Interviewer: The target is the oxidoreductase YgbJ from Enterobacteriaceae, possibly just one domain of it.

Target sequence: MKTGSEFHVGIVGLGSMGMGAALSCVRAGLSTWGADLNSNACATLKEAGACGVSDNAATFAEKLDALLVLVVNAAQVKQVLFW

Starting minibinder: SNYIIIVAQVKNKKTGKWETFTFTFPFDDDDDDEKEGQKKVINILRFLQFRYNNEDDVSEEKIEKEIRKVYPDMDEKELEEVKKLFLEMKKQLQ

Here is the predicted structure of the unmutated complex.
């Protein structure tokens, strides 16, 4: 059984929706990781208590139990699912 | 019709391999898309954590108890919303 801090989640895309979700994960006690090309977004999440951030989720993928990719339409799915 | 697609990848506890889950939610003109999207995301992650912990054999009564074990500070309104969503997602995955 994994409790909140033992469960590692990654959020790909730290725009308005993704950042809100990532911050909620941190507040919920999940070990949270975030990936975004925007370094200011990454810094914001890290300062809020994330375990780590990167411009590429592959950097911390081995540490994750779950990865969430936030998409609004089908075109964005192709761009983020080359994993 | 508009919709939001959320793709999650979760490491399978027994096999060690990543599994992909796709959740599709209709986009309603009356909804606050950003807030509703954020709620869907966090609750999908909570559901995947719950599924990881409980091997999919959980009664409705036990669902609330297990949520409280992981999220002891969740208020009653949020707990009811999370429980409803868990039951819905459980149905989608059979």

Designer: Every structure and binding effect here is a computed prediction, and none has been measured.

Interviewer: Binder V7, in the first strand, makes a backbone hydrogen bond with target V69. True or false: V7I is predicted to outperform the starting design.

Designer: True, and it becomes the running best. I7 keeps that bond, while the binder's first helix gains contacts, I44 with target L68 and L48 with target A66. The extra carbon may subtly change how the binder sits, though the contacts give no direct explanation.

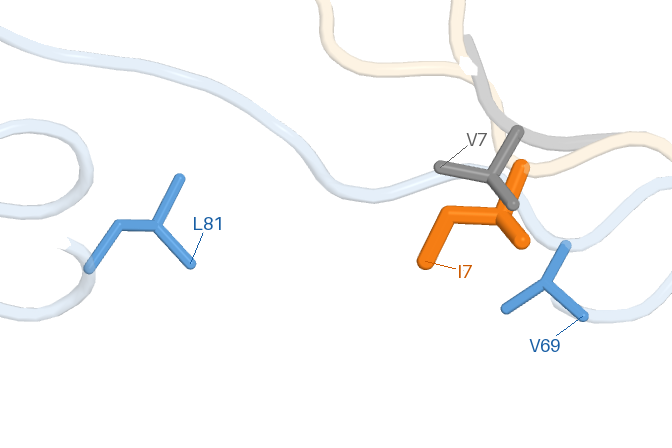
V7I beside target V69 and L81, with the old side chain gray, the new one orange and target residues blue. Throughout, dashed lines are the polar contacts of just the one model drawn; only those that persist from model to model count as bonds in the text.

Interviewer: In that helix, V41 rests on target A21 and L70, and L45 on target V9, I11, C25 and L68. Would V41Q with L45F be expected to raise or lower binding?

Designer: Lower it, most likely. Both new residues touch more of the target, but Q41 brings a polar amide among nonpolar side chains, and F45 may be too bulky. Either could be responsible.

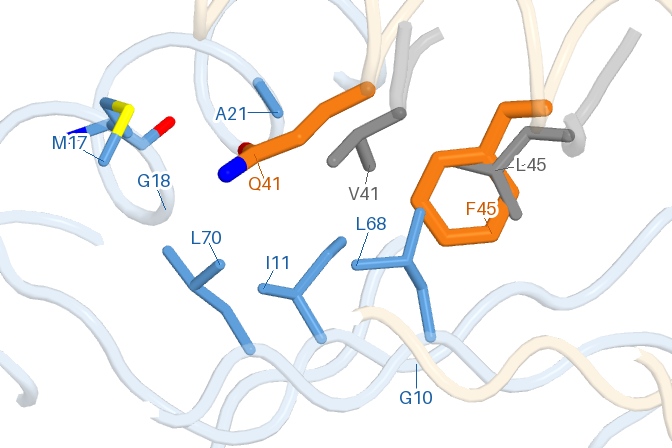
V41Q and L45F among target I11, M17, A21, L68 and L70.

Interviewer: A8, in the first strand, only grazes target L67 and L68. Would A8W make the predicted binding worse or better?

Designer: Far worse. The binder no longer has a reliable modelled placement, so I can't describe new contacts. There is probably no room for a tryptophan where the strands meet.

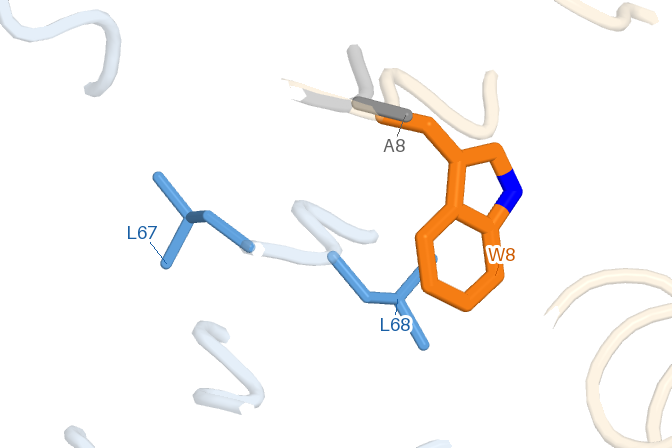
A8W with target L67 and L68.

Interviewer: Strand residue I6 lies against target L68, and loop residue K13 brushes target M1. Assess whether I6L with K13W damages predicted binding.

Designer: It doesn't; binding holds about steady, and the running best stays. L6 still meets target L68, as suits a similarly sized hydrophobic residue, while W13 finds no lasting partner.

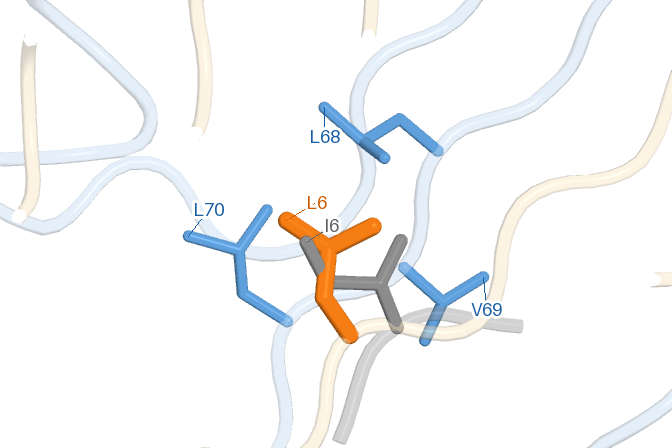
I6L near target L68, V69 and L70.

Interviewer: Helix residue I44 also leans on target L68. True or false: the I44Y variant would outperform the running best in the predictions.

Designer: False, it would fall far short, with no trustworthy docked arrangement. A long, rigid ring with a polar tip may not fit where the compact isoleucine does.

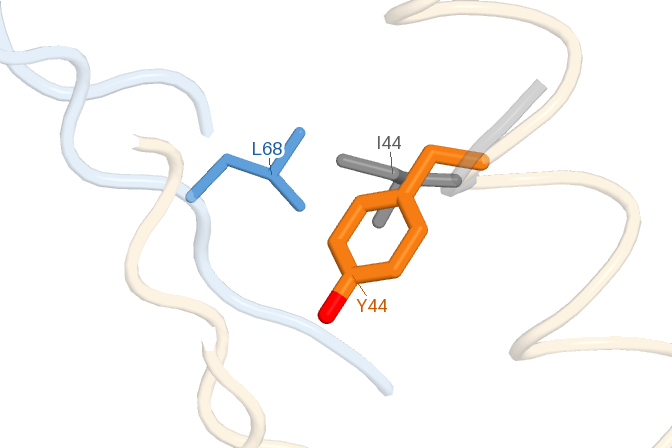
I44Y beside target L68.

Interviewer: A8 has its light touch on target L67 and L68, and helix residue E34 hydrogen bonds to target S16. Should we expect A8L with E34D to raise or lower binding?

Designer: Lower it. L8 settles against target L68, but binder I44 loses its contact there. The shorter D34 gives up the hydrogen bond and only skims target S16 and M17. This variant can't separate the two effects.

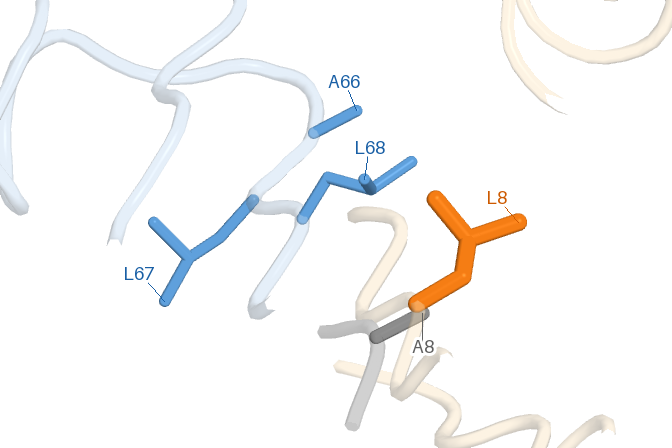
A8L, from the variant also carrying E34D, with target A66, L67 and L68.

Interviewer: Take A8L alone, replacing that same lightly touching alanine. Worse or better, as modelled?

Designer: Worse, so it hurts even without E34D. L8 makes only glancing contact with target A66 and L67, while binder I44 and L48 lose their partners, target L68 and A66. Together with the tryptophan result, this suggests position 8 must stay small to let the helix come close.

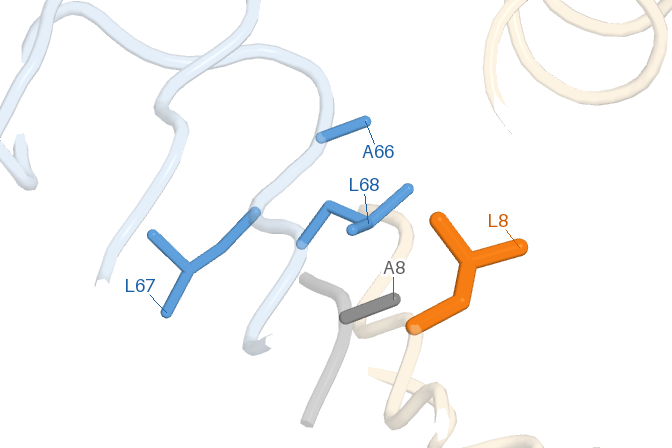
A8L alone, with target A66, L67 and L68.

Interviewer: F27, in the second strand, sits against target M17. Does F27M damage predicted binding?

Designer: It does. M27 has no consistent contact with the target, and binder I4 and Q38 also lose touch with target M17. The aromatic ring may organize a cluster around that methionine in a way a flexible chain cannot.

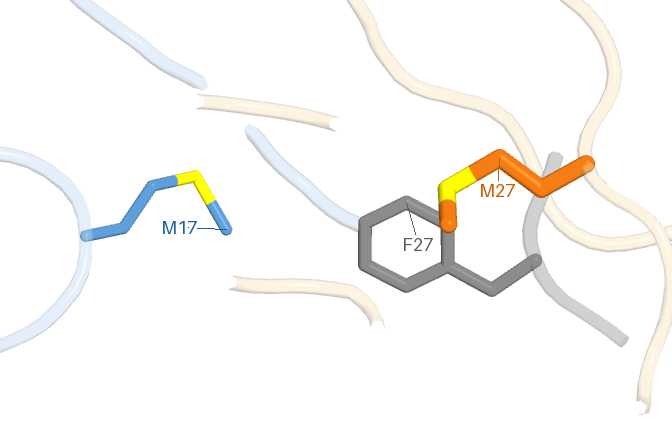
F27M near target M17.

Interviewer: I7 has its backbone bond to target V69. True or false: I7P is predicted to beat the running best.

Designer: False, the two roughly tie, so isoleucine stays. Proline has no amide hydrogen, but its carbonyl can still accept a bond, and P7 both bonds to and rests against target V69. Binder I5 loses its backbone bond to target V71, while Q49 gains a bond to the backbone of target K2. These changes may offset each other.

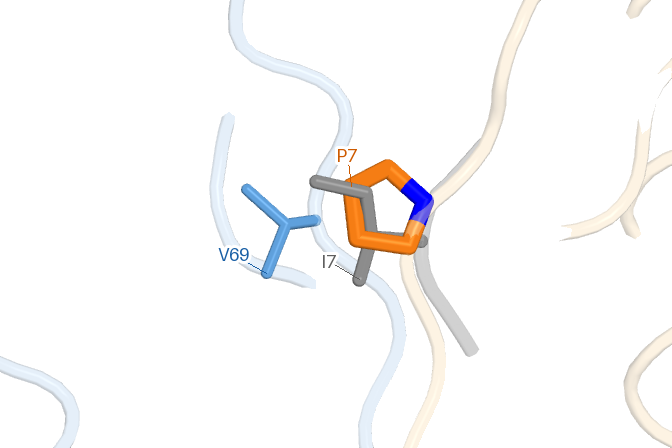
I7P beside target V69.

Interviewer: In the running best, I5 pairs with the backbone of target V71. Would I5T be expected to raise or lower binding?

Designer: Raise it, most likely, and this is the new running best. T5 keeps the pairing and adds contact with target A74, while binder Y52 gains a hydrogen bond to target D65. Threonine retains the branching that strands favor, and its smaller size may fit better beside the target's loop.

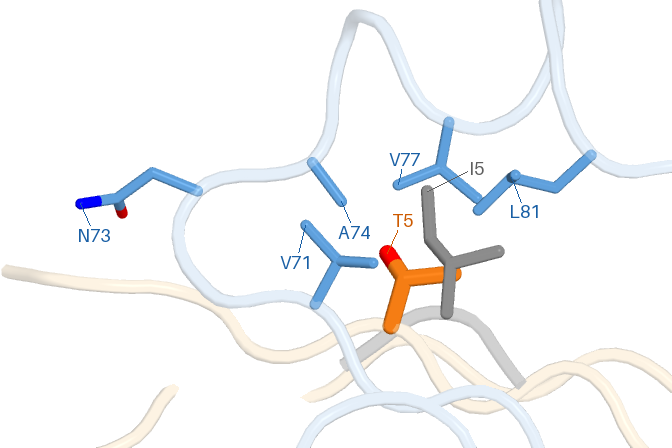
I5T with target V71, N73, A74, V77 and L81.

Interviewer: In the first helix, G37 scarcely reaches target M17, and R51 has no regular target partner. Would G37I with R51Y make modelled binding worse or better?

Designer: Better, and both mutations are carried forward. I37 nestles against target M17, while Y51 still makes no stable contact. Binder E34 trades its bond to target S16 for contact with M17, and binder Q38 now hydrogen bonds to target S24. Filling the gap left by glycine is a plausible reason, but neither mutation is tested alone.

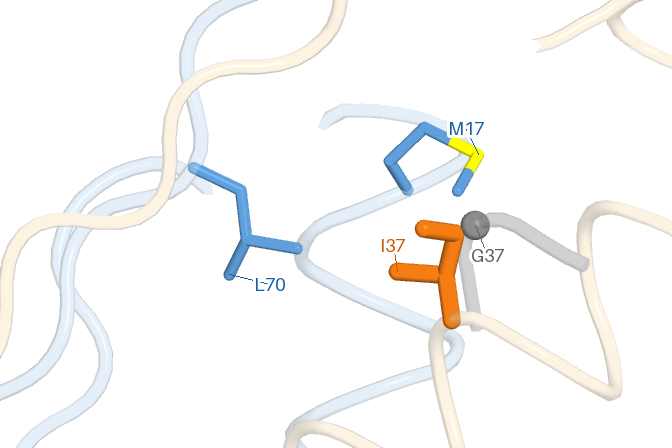
G37I with target M17 and L70.

Interviewer: L85, in the third helix, has no persistent contact with the target. Assess whether L85I damages predicted binding.

Designer: It does; binding suffers. I85 stays off the target too, yet binder R46 loses its hydrogen bond to the backbone of target A28. Isoleucine suits helices less well and might disturb the binder's fold, but the contacts leave the cause unclear.

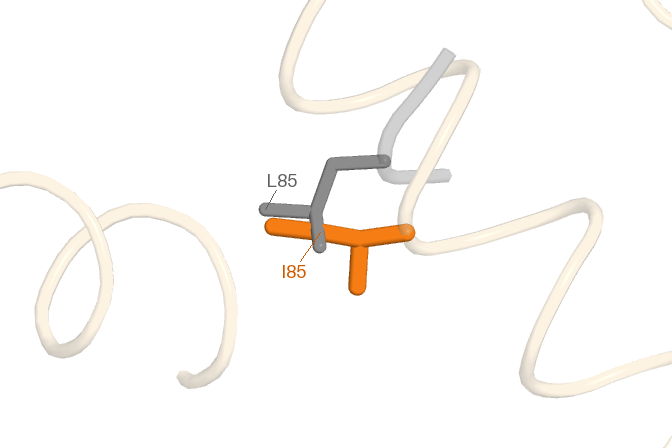
L85I, with no target residue close enough to be drawn.

Interviewer: R46, in the first helix, makes that bond to target A28 in the running best. True or false: R46Y would come out ahead in predicted binding.

Designer: False, they are about level, and arginine stays. Y46 finds no steady partner, and binder Q49 loses its bond to target K2. These bonds seem dispensable, so losing the arginine's is unlikely to explain L85I by itself.

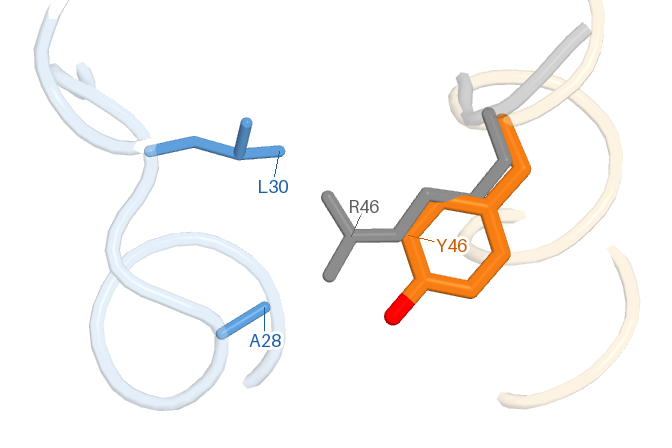
R46Y near target A28 and L30.

Interviewer: I6 now touches target L68 and L70, and L45 touches target V9, L30 and L68. Would I6Q with L45A be expected to raise or lower binding?

Designer: Lower it, and by a lot. Q6 keeps only target L70, A45 hardly reaches its neighbors, and binder V41 also loses target L68. One mutation adds polarity and the other removes bulk, so both probably undermine the hydrophobic center, in shares I can't assign.

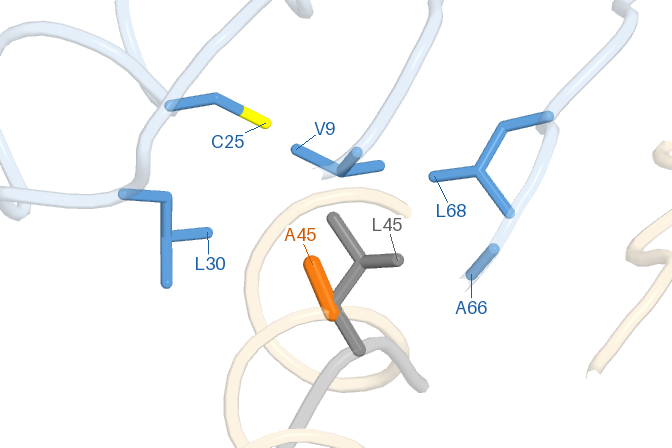
L45A with target V9, C25, L30, A66 and L68.

Interviewer: Strand residue Q9 pairs with the backbone of target L67 and lies against target L81. Is Q9R predicted to be worse or better?

Designer: Worse. R9 keeps the pairing, but its side chain contacts target L67 instead of L81. The binder's helix also loses contacts with target S24, C25 and L30. A long, charged residue may sit poorly among these leucines and shift the binder.

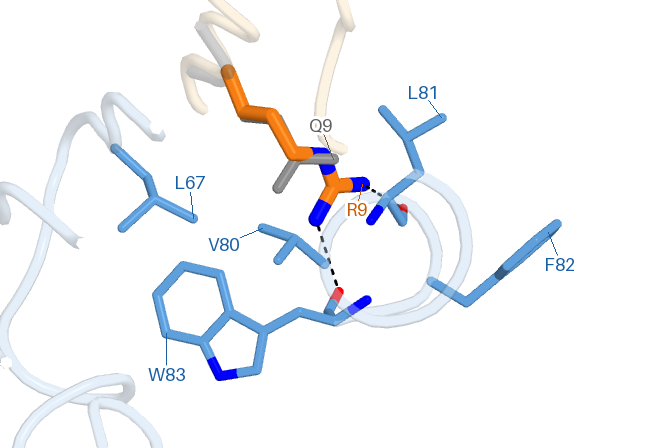
Q9R with target L67, V80, L81, F82 and W83.

Interviewer: At the start of that strand, binder N2 hydrogen bonds to target N73. I7 now touches target V77 and L81 besides pairing with V69. Does N2K with I7V damage predicted binding?

Designer: It doesn't; binding is about the same, and neither mutation is kept. The new lysine only brushes target N73, and V7 retains just the backbone bond. Isoleucine's earlier advantage may depend on context, or the lysine may compensate. The contacts don't settle it.

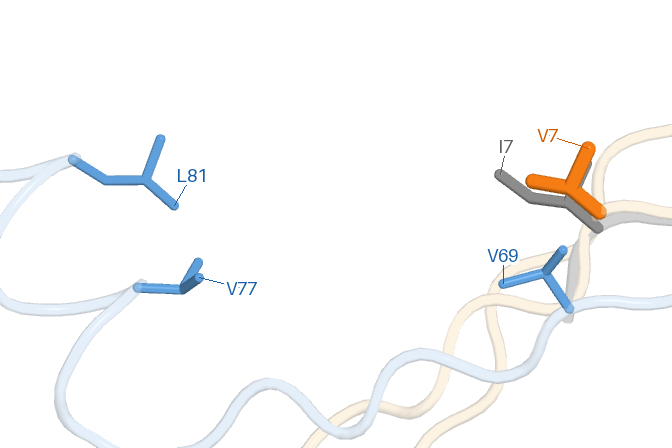
I7V with target V69, V77 and L81.

Interviewer: F27 still rests on target M17. True or false: F27A is expected to outperform the running best.

Designer: False, it would underperform. A27 doesn't hold contact with the target. Binder N2 and Y3 lose hydrogen bonds to target N73, and binder I4 loses target L70. Since methionine also does worse here, the ring probably both covers M17 and supports the neighboring strand.

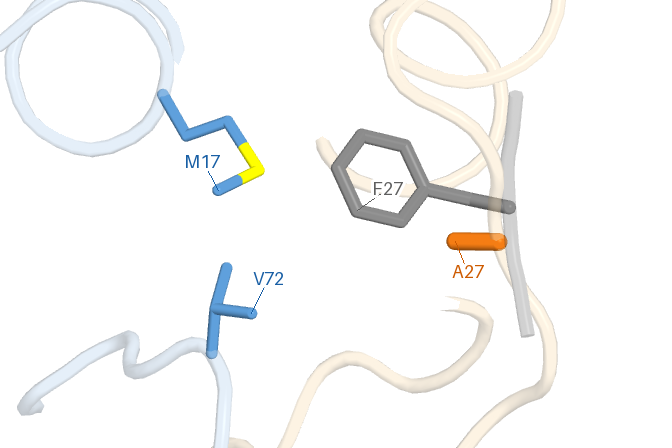
F27A with target M17 and V72.

Interviewer: Which design comes out best overall?

Designer: The one carrying I5T, V7I, G37I and R51Y. It is predicted to bind far better than the starting design, with a confidently modelled interface.

Final sequence: SNYITIIAQVKNKKTGKWETFTFTFPFDDDDDDEKEIQKKVINILRFLQFYYNNEDDVSEEKIEKEIRKVYPDMDEKELEEVKKLFLEMKKQLQ

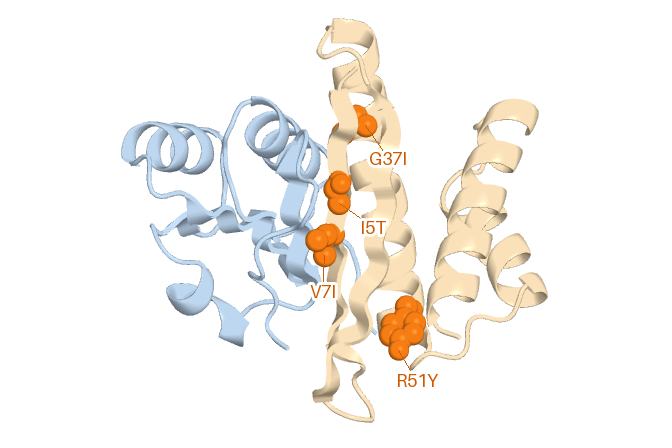
The final complex, with the target pale blue, the binder pale orange and side chains that differ from the start as orange spheres.

Interviewer: What does this target want from a binder?

Designer: The predictions favor a strand that pairs along the target's backbone, with binder Y3, T5, I7, Q9 and K11 meeting target N73, V71, V69, L67 and D65. Along it, threonine beats isoleucine at position 5, position 7 is fairly tolerant, position 8 should stay small, and glutamine beats arginine at position 9.

They also favor medium-sized hydrophobic side chains at binder positions 6, 41, 44 and 45, around target A21, V9, L68 and L70. Target M17 is best covered by binder F27, probably helped by I37. Toward the rim, binder W18 lies on target L64 to A66 and binder Y52 on target K2 and F7, though neither is varied, while the hydrogen bond from binder R46 appears optional.

The things to avoid are bulk at binder positions 8 and 44, losing the ring at 27 and, less certainly, polar or poorly sized residues in the hydrophobic center. Even a conservative mutation away from the interface, such as L85I, can weaken predicted binding.